# Recognizing an MPN domain-containing protein with a minibinder

The surface this 90-residue minibinder covers on its target, an MPN domain-containing protein, is built from helices, a short stretch of strand and several loops. It presents leucines and aromatic rings interspersed with charged side chains.

Target sequence: MIHTQPGLNEIFAHAEEAYPEEACGVVIGKPGDPSTNIIRRCANLANQYQQDDPIRYPRDARTAYIMDPKDLLRIQSEADAKGLEFVVIYHSHPDHEAYFSETDRDLALFDGEPLWPQMHYLVVSVKNGKVLYFKAFRWDAIKKEFAEEPSAVF

Starting binder: MKVRKYSKRTKSKFRILLMGLKFDDPELYEYLKAHSGKSPDEALQYLLQNLRDDEKARRIFRRLRKLPAGKELLRRIAEENGVSSKFDNE

Co-folded model of the target and the binder:
Amino acid sequence: MIHTQPGLNEIFAHAEEAYPEEACGVVIGKPGDPSTNIIRRCANLANQYQQDDPIRYPRDARTAYIMDPKDLLRIQSEADAKGLEFVVIYHSHPDHEAYFSETDRDLALFDGEPLWPQMHYLVVSVKNGKVLYFKAFRWDAIKKEFAEEPSAVF
Amino acid sequence: MKVRKYSKRTKSKFRILLMGLKFDDPELYEYLKAHSGKSPDEALQYLLQNLRDDEKARRIFRRLRKLPAGKELLRRIAEENGVSSKFDNE
Repeated sequence: MIHTQPGLNEIFAHAEEAYPEEACGVVIGKPGDPSTNIIRRCANLANQYQQDDPIRYPRDARTAYIMDPKDLLRIQSEADAKGLEFVVIYHSHPDHEAYFSETDRDLALFDGEPLWPQMHYLVVSVKNGKVLYFKAFRWDAIKKEFAEEPSAVF
Repeated sequence: MKVRKYSKRTKSKFRILLMGLKFDDPELYEYLKAHSGKSPDEALQYLLQNLRDDEKARRIFRRLRKLPAGKELLRRIAEENGVSSKFDNE
């Protein structure tokens, strides 16, 4: 079990508040103990990158996310101080289904290998400003692909 | 240089620096992927082992140092692996 209902509710609130843009962030905690989880929002830099170089970054925050590395480093430092680690990366899909896209896959991999092999990726579908459902994905090292995890909470 | 086992936290911070590099300098990011092997740990090892002889490795190292906390993290990793901190602080 990876989530608590209060933790999921905070992620859903972020996804609805960001609509029609993609929300993104992380959960830090002790693996296997969701009662330790802390949700931390990250800034989505997709609009800034698209404005600065629209040829290289043609998508804005409505269809892409780029988590601010300054937020991630700050959150990692908080996790270190509290004896926690990254356990979930989440983002939302405004007006789309909760699937793990090719873009999501590319963000999660370094040269075909997962950046975080044990990470749970939570994708939240938000339609018309309301969370509709979510799915979780995790790297399957045997099949070398991201596979949907059974939802134990939601 | 013999690769040391990095803590999970150090590995996570280096992965965050790689994500930053991907968006700030995709050409150097692709260079690192092409020359280092298949994992973030192998990328870190390549970077540290080639600072002297590979100008692009030095450019990557400098770019990663500009990220928040990047300078201190990379300095600590280099010291743990026997790479001169004087060379790396420039």

All structures and binding effects here are computed, not measured, and may be mistaken.

The binder's first helix lies across target L72, L73 and W116, while its second and third helices meet the loop bearing target F110. Each trial modifies the running best, initially the starting binder. Residues belong to the binder unless labelled as the target's.

## Trial 1

R9E, I16K, L17Q and F23G all alter helix 1. R9 pairs with target D80, I16 nestles among target P69, L72, L73, F86 and W116, L17 grazes target L73, and F23 lies against target Y49, Y57, I66 and L107.

With these substitutions, predicted binding gets far worse. No reliable pose emerges. Burying lysine among nonpolar groups and facing an aspartate with glutamate are plausible, inseparable causes.

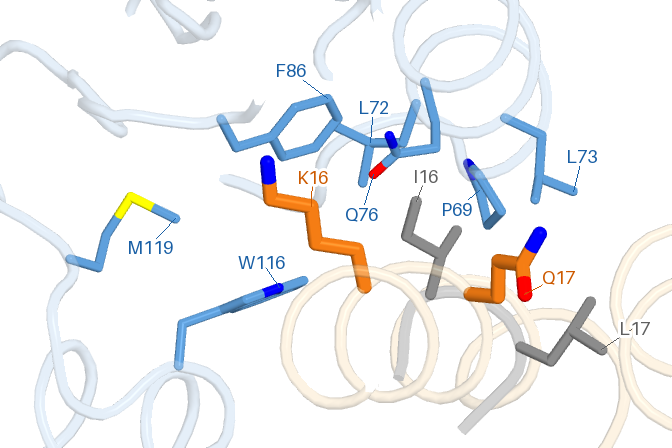
I16K and L17Q overlaid on the earlier pose near target L72, L73 and W116, with old side chains gray, new ones orange and target residues blue. Throughout, dashed lines are the polar contacts of just the one model drawn; the discussion ignores those that don't recur across predictions.

## Trial 2

K8R replaces a helix 1 lysine that forms a salt bridge with target E85.

The substitution is worth a look because it doesn't move predicted binding. Arginine keeps the bridge and adds packing, suggesting that either positive group serves. K8 stays.

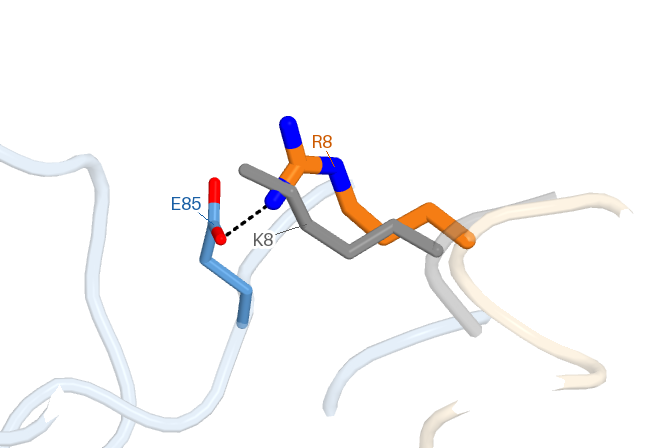
K8R beside target E85.

## Trial 3

A43V enlarges a helix 3 residue resting against target F110.

Introducing it leaves predicted affinity about unchanged. Valine meets the same ring, its extra bulk apparently tolerated but unrewarded, and is not kept.

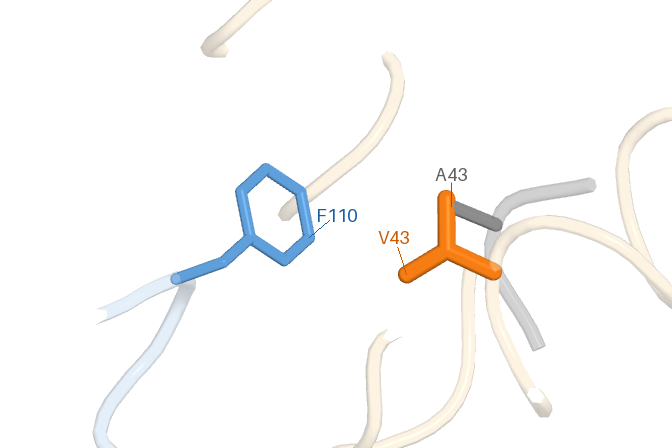
A43V beside target F110.

## Trial 4

S12T, K13L, L18F and F23A lie along helix 1. S12 hydrogen-bonds to target Q76 and W116, K13 pairs with target D80, L18 touches target F110, and F23 occupies the patch around target Y49.

Together they are a non-event for predicted binding and are not retained. The polar links at 12 and 13 disappear, but F18 also reaches target L115, and the backbone at 23 and 24 bonds to target R56 and Y57. These gains may offset the losses.

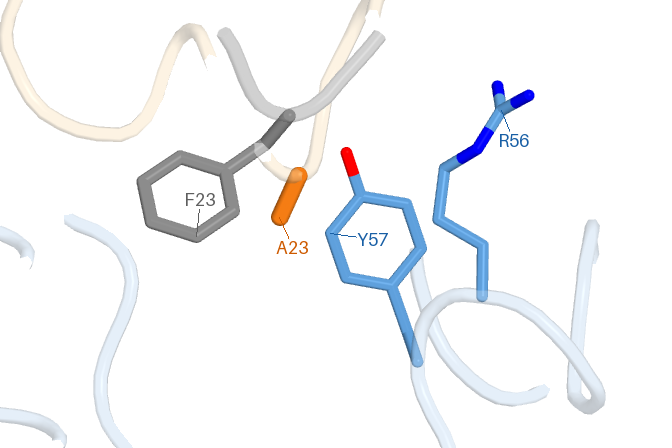
F23A near target R56 and Y57, with the old binder overlaid on the new pose.

## Trial 5

L18M, F23V, G37H and P40I come together. L18 touches target F110, F23 meets the tyrosine patch, loop residue G37 grazes target F110 and D111, and P40 in helix 3 contacts target F110 and L115.

Against the target, this form is predicted to perform far worse than the running best. V23 retains only target Y49, H37 makes no steady contact, and M18 and I40 touch only target F110. Thinner packing may be responsible, but no substitution is isolated.

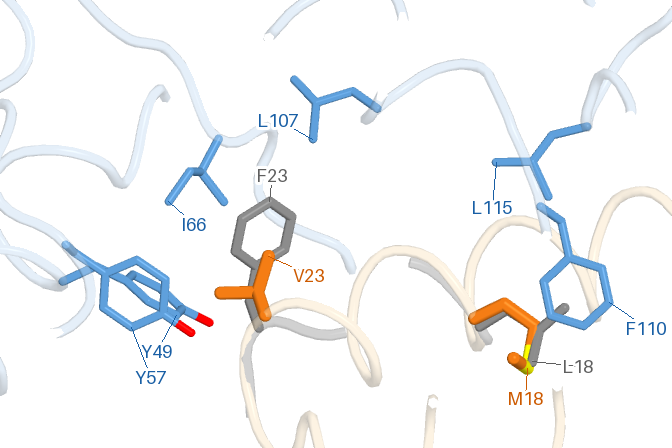
F23V and L18M with target Y49, Y57, I66 and F110.

## Trial 6

K22R changes a helix 1 lysine that hydrogen-bonds to the backbone of target D106.

Computationally, this binder compares favorably with the running best and replaces it. Arginine keeps the bond, while L18 gains packing with target L115 and D24 with target Y49; S12 and K13 lose some contacts. The longer side chain may seat the helix differently, although its own contacts do not explain the gain.

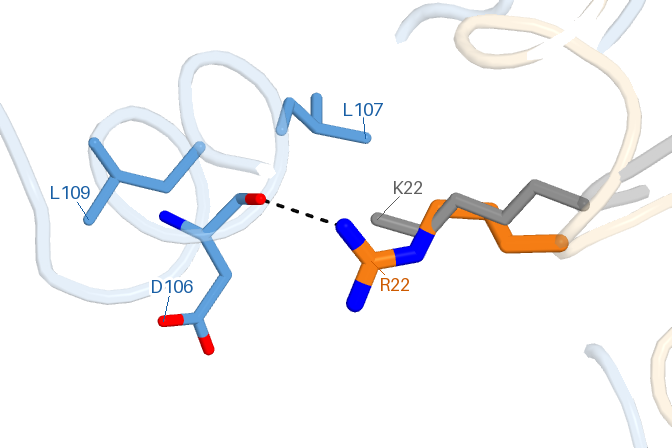
K22R near target D106, L107 and L109.

## Trial 7

A69F places an aromatic ring where a loop alanine touches target L73.

When it comes to A69F, predicted binding gets worse. The ring reaches target L73, R74 and S77, but the packing just gained by L18 and D24 disappears. Bulk here may shift the binder at the expense of distant contacts.

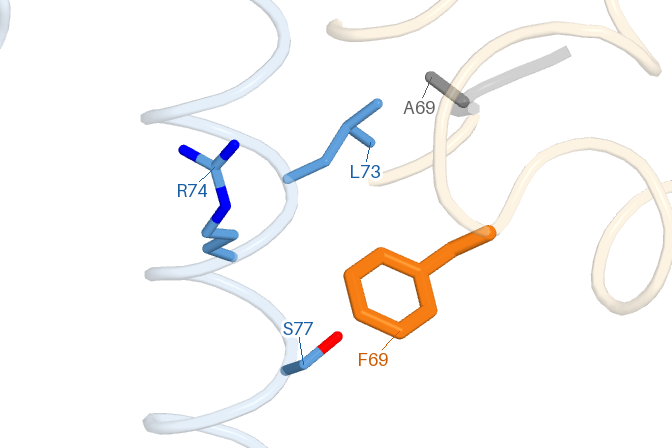
A69F near target L73, R74 and S77, with the old binder overlaid on the new pose.

## Trial 8

R9K, S12A, L18V and D24A span helix 1. R9 pairs with target D80, S12 touches target W116, L18 contacts target F110 and L115, and D24 hydrogen-bonds to target Y49.

The set merits attention because it greatly impairs predicted binding. K9 forms no salt bridge, A12 only brushes target Q76, V18 loses target L115, and A24 cannot make the side-chain hydrogen bond. Several small losses probably accumulate.

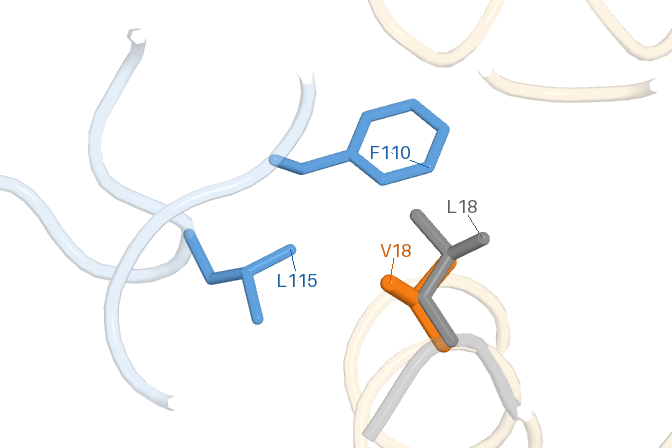
L18V beside target F110 and L115.

## Trial 9

L18I, R22P, K38A and E72D are combined. L18 contacts target F110 and L115, R22 bonds to target D106, loop residue K38 skims the target's F110 loop, and E72 in helix 5 touches target L73.

Introducing them sharply decreases predicted affinity. I18 keeps both partners, but the other three retain little contact. Proline is a likely contributor, since it removes arginine's hydrogen bond and tends to distort helices.

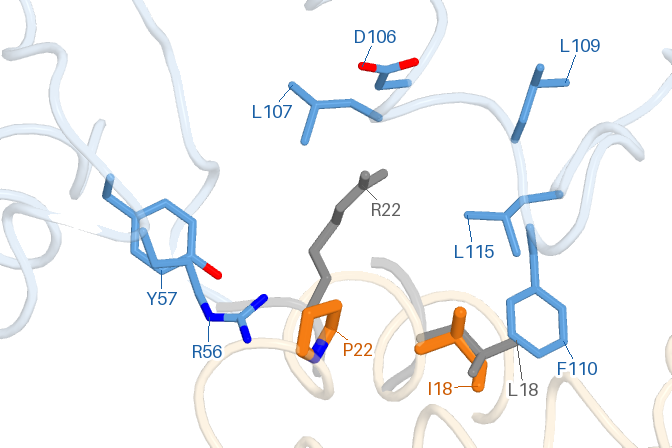
L18I and R22P near target Y57, D106, F110 and L115.

## Trial 10

R9K accompanies P26W and K33V in helix 2 and S39H in a loop. R9 pairs with target D80, P26 rests on target R56, K33 lies along target F110 and D111, and S39 grazes target F110 and E113.

The combination amounts to a large loss for predicted binding. The binder cannot be placed reliably, so contacts offer no explanation.

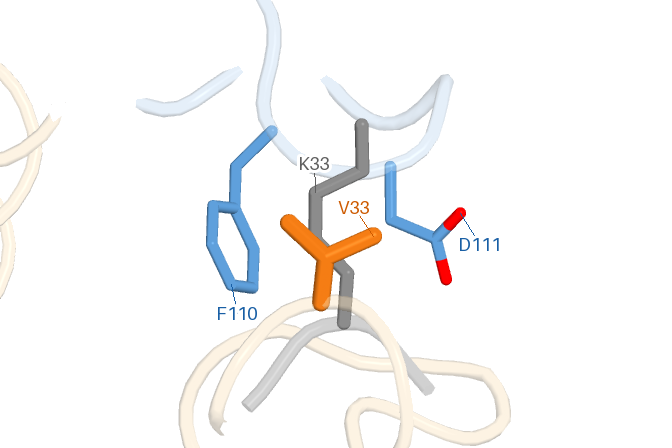
K33V beside target F110 and D111.

## Trial 11

M19E, R22K, F23M and K33R are tried together. M19 in helix 1 sits against target L72 and W116, R22 bonds to target D106, F23 covers the tyrosine patch, and K33 touches target F110 and D111.

This form is expected to perform far worse than the running best, and its pose is uncertain. It undoes the favorable K22R, and glutamate at 19 probably adds a penalty by bringing charge onto a nonpolar surface.

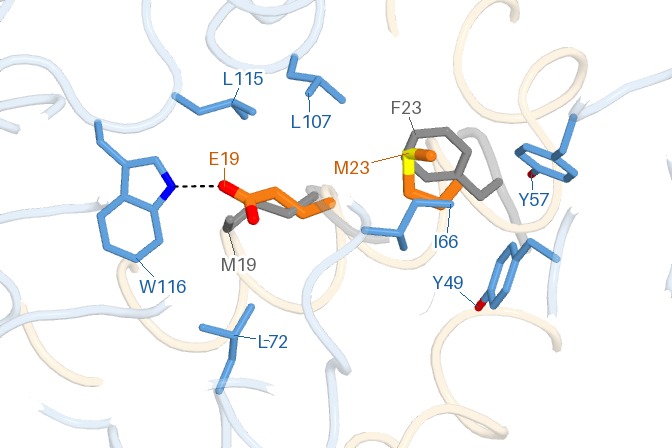
F23M and M19E near target Y49, Y57, L72 and W116.

## Trial 12

R9K, L18P, A43E and E72S affect three helices. R9 pairs with target D80, L18 and A43 flank target F110, and E72 touches target L73.

Computationally, this binder compares very unfavorably with the running best, with no dependable pose. Proline within helix 1 and a new charge beside target F110 are both plausible causes.

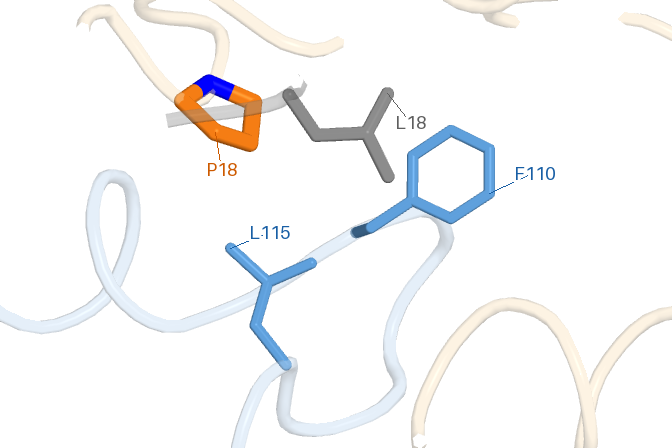
L18P beside target F110 and L115.

## Trial 13

S12A and F23V in helix 1 join K38M and A69S in loops. S12 touches target W116, F23 covers the tyrosine patch, K38 skims the target's F110 loop, and A69 meets target L73.

With this set, predicted binding gets better, and all four enter the running best. A12 keeps its partner, M38 barely reaches target F110, and V23 contacts target Y49 and I66 while retaining the backbone bond to target Y57. S69 and Y29 gain hydrogen bonds to the backbone of target P69 and L109, respectively, and K13 replaces R9 in the salt bridge to target D80. The new bonds may outweigh some lost packing, though no single substitution earns the credit.

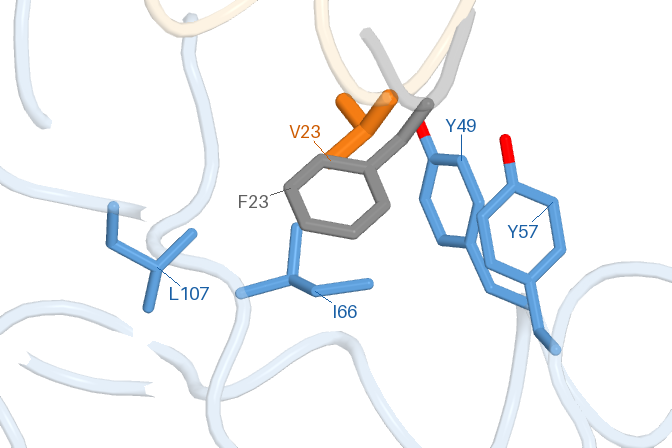
F23V among target Y49, Y57, I66 and L107.

## Trial 14

A12S and D24N accompany L73M and L74A in helix 5. A12 touches target W116, D24 bonds to target Y49, binder L73 meets target L73, and L74 has no steady partner on the target.

The group is instructive because it severely impairs predicted binding. S12 bonds to target Q76, but N24, M73 and A74 make no lasting target contact. Losing the tyrosine bond may matter, as may poorer internal support for helix 5.

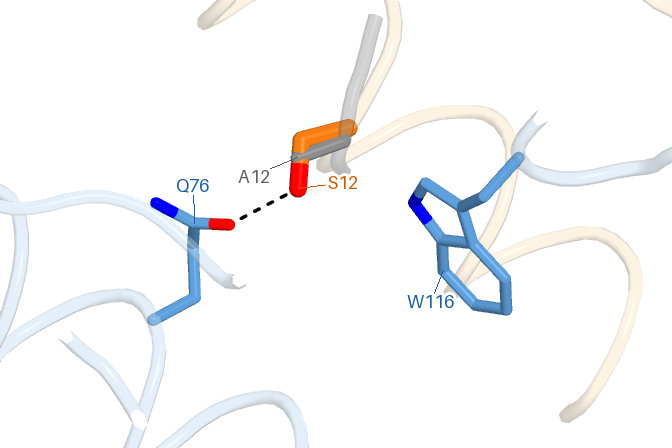
A12S near target Q76 and W116.

## Trial 15

M38H changes a loop residue that only brushes target F110.

Introducing it leaves predicted affinity essentially unchanged, so M38 stays. Histidine hydrogen-bonds to target D111, but Y29 loses its bond to target L109 and packing shifts elsewhere. Gains and losses appear to cancel.

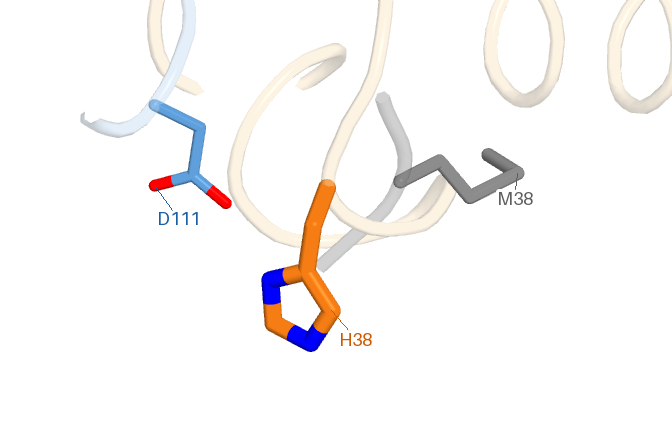
M38H beside target D111.

## Trial 16

K13L, L18V, P26R and R76K are combined. K13 pairs with target D80, L18 contacts target F110 and L115, P26 rests on target R56, and R76 in helix 5 bonds to target S77.

The set is a loss for predicted binding. V18 keeps its partners, but L13 and R26 hardly touch the target and K76 disengages. R9 resumes the bridge to target D80, apparently without making up the difference.

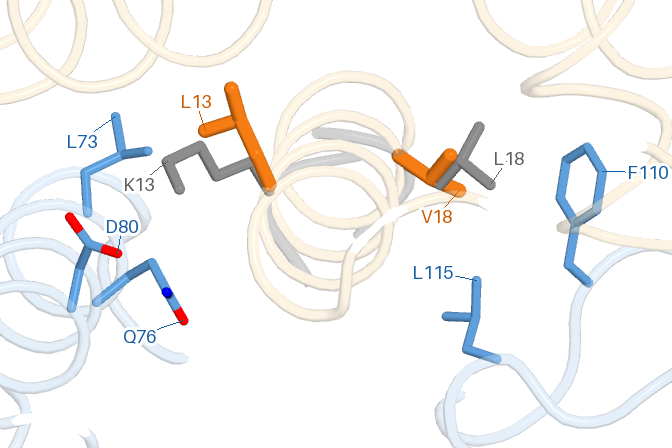
L18V and K13L near target Q76, D80, F110 and L115.

## Trial 17

K13Q, D24M, E27N and E80K replace charged residues. K13 pairs with target D80, D24 bonds to target Y49, E27 has no steady target contact, and E80 in helix 5 lies near the like-charged target D80.

Against the target, this form is predicted to perform far worse than the running best. No trustworthy pose results. Removing the salt bridge and tyrosine bond may outweigh any relief of repulsion.

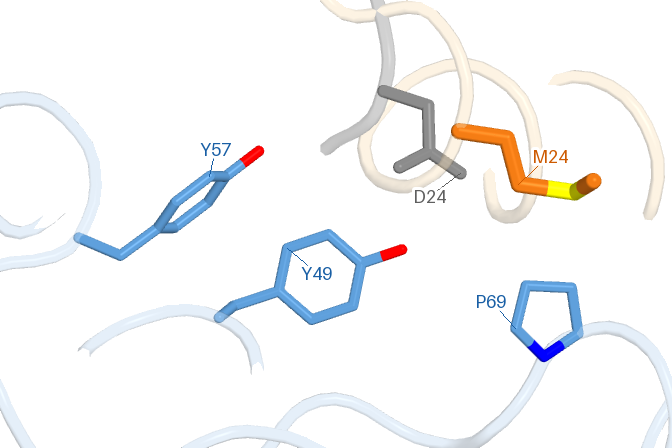
D24M near target Y49, Y57 and P69.

## What the target wants from a binder

The overall best design comes from trial 13 and carries K22R together with S12A, F23V, K38M and A69S. It is predicted to bind far better than the starting binder, with a confidently modelled interface.

Final binder: MKVRKYSKRTKAKFRILLMGLRVDDPELYEYLKAHSGMSPDEALQYLLQNLRDDEKARRIFRRLRKLPSGKELLRRIAEENGVSSKFDNE

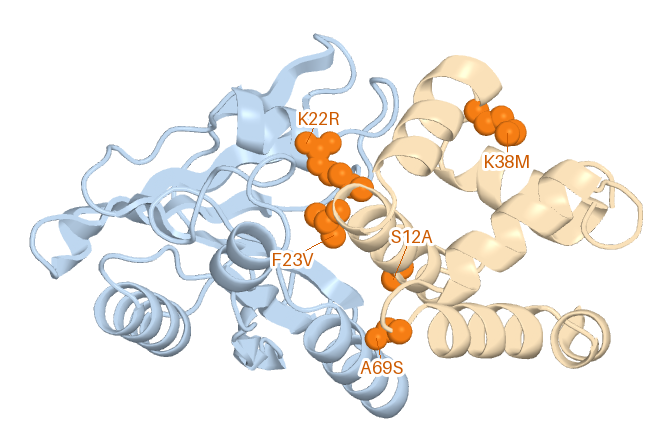
The final complex, with the target pale blue, the binder pale orange and side chains that differ from the start as orange spheres.

The predictions favor a nonpolar face on an unbroken helix 1: I16 against target L72, F86 and W116, M19 and a small residue at 12 against target W116, and L18 against target F110 and L115. Y29, L32, K33 and P40 further enclose target F110. Position 23 need not be aromatic, since valine or alanine can serve in the right company, in both cases with a backbone bond to target Y57.

Around this core, they favor arginine at 22, the only improvement isolated, which finally rests on target L107. They also favor aspartate at 24 for target Y49 and positive side chains at 8, 9 and 13 facing target E85 and D80. A small residue suits 69, whereas 38 and 43 tolerate some variation.

The predictions argue against a bulky ring at 69. They also disfavor charge at 16, 19 or 43, proline at 18 or 22, and replacing D24, although these warnings rest on combined substitutions whose individual costs remain unknown.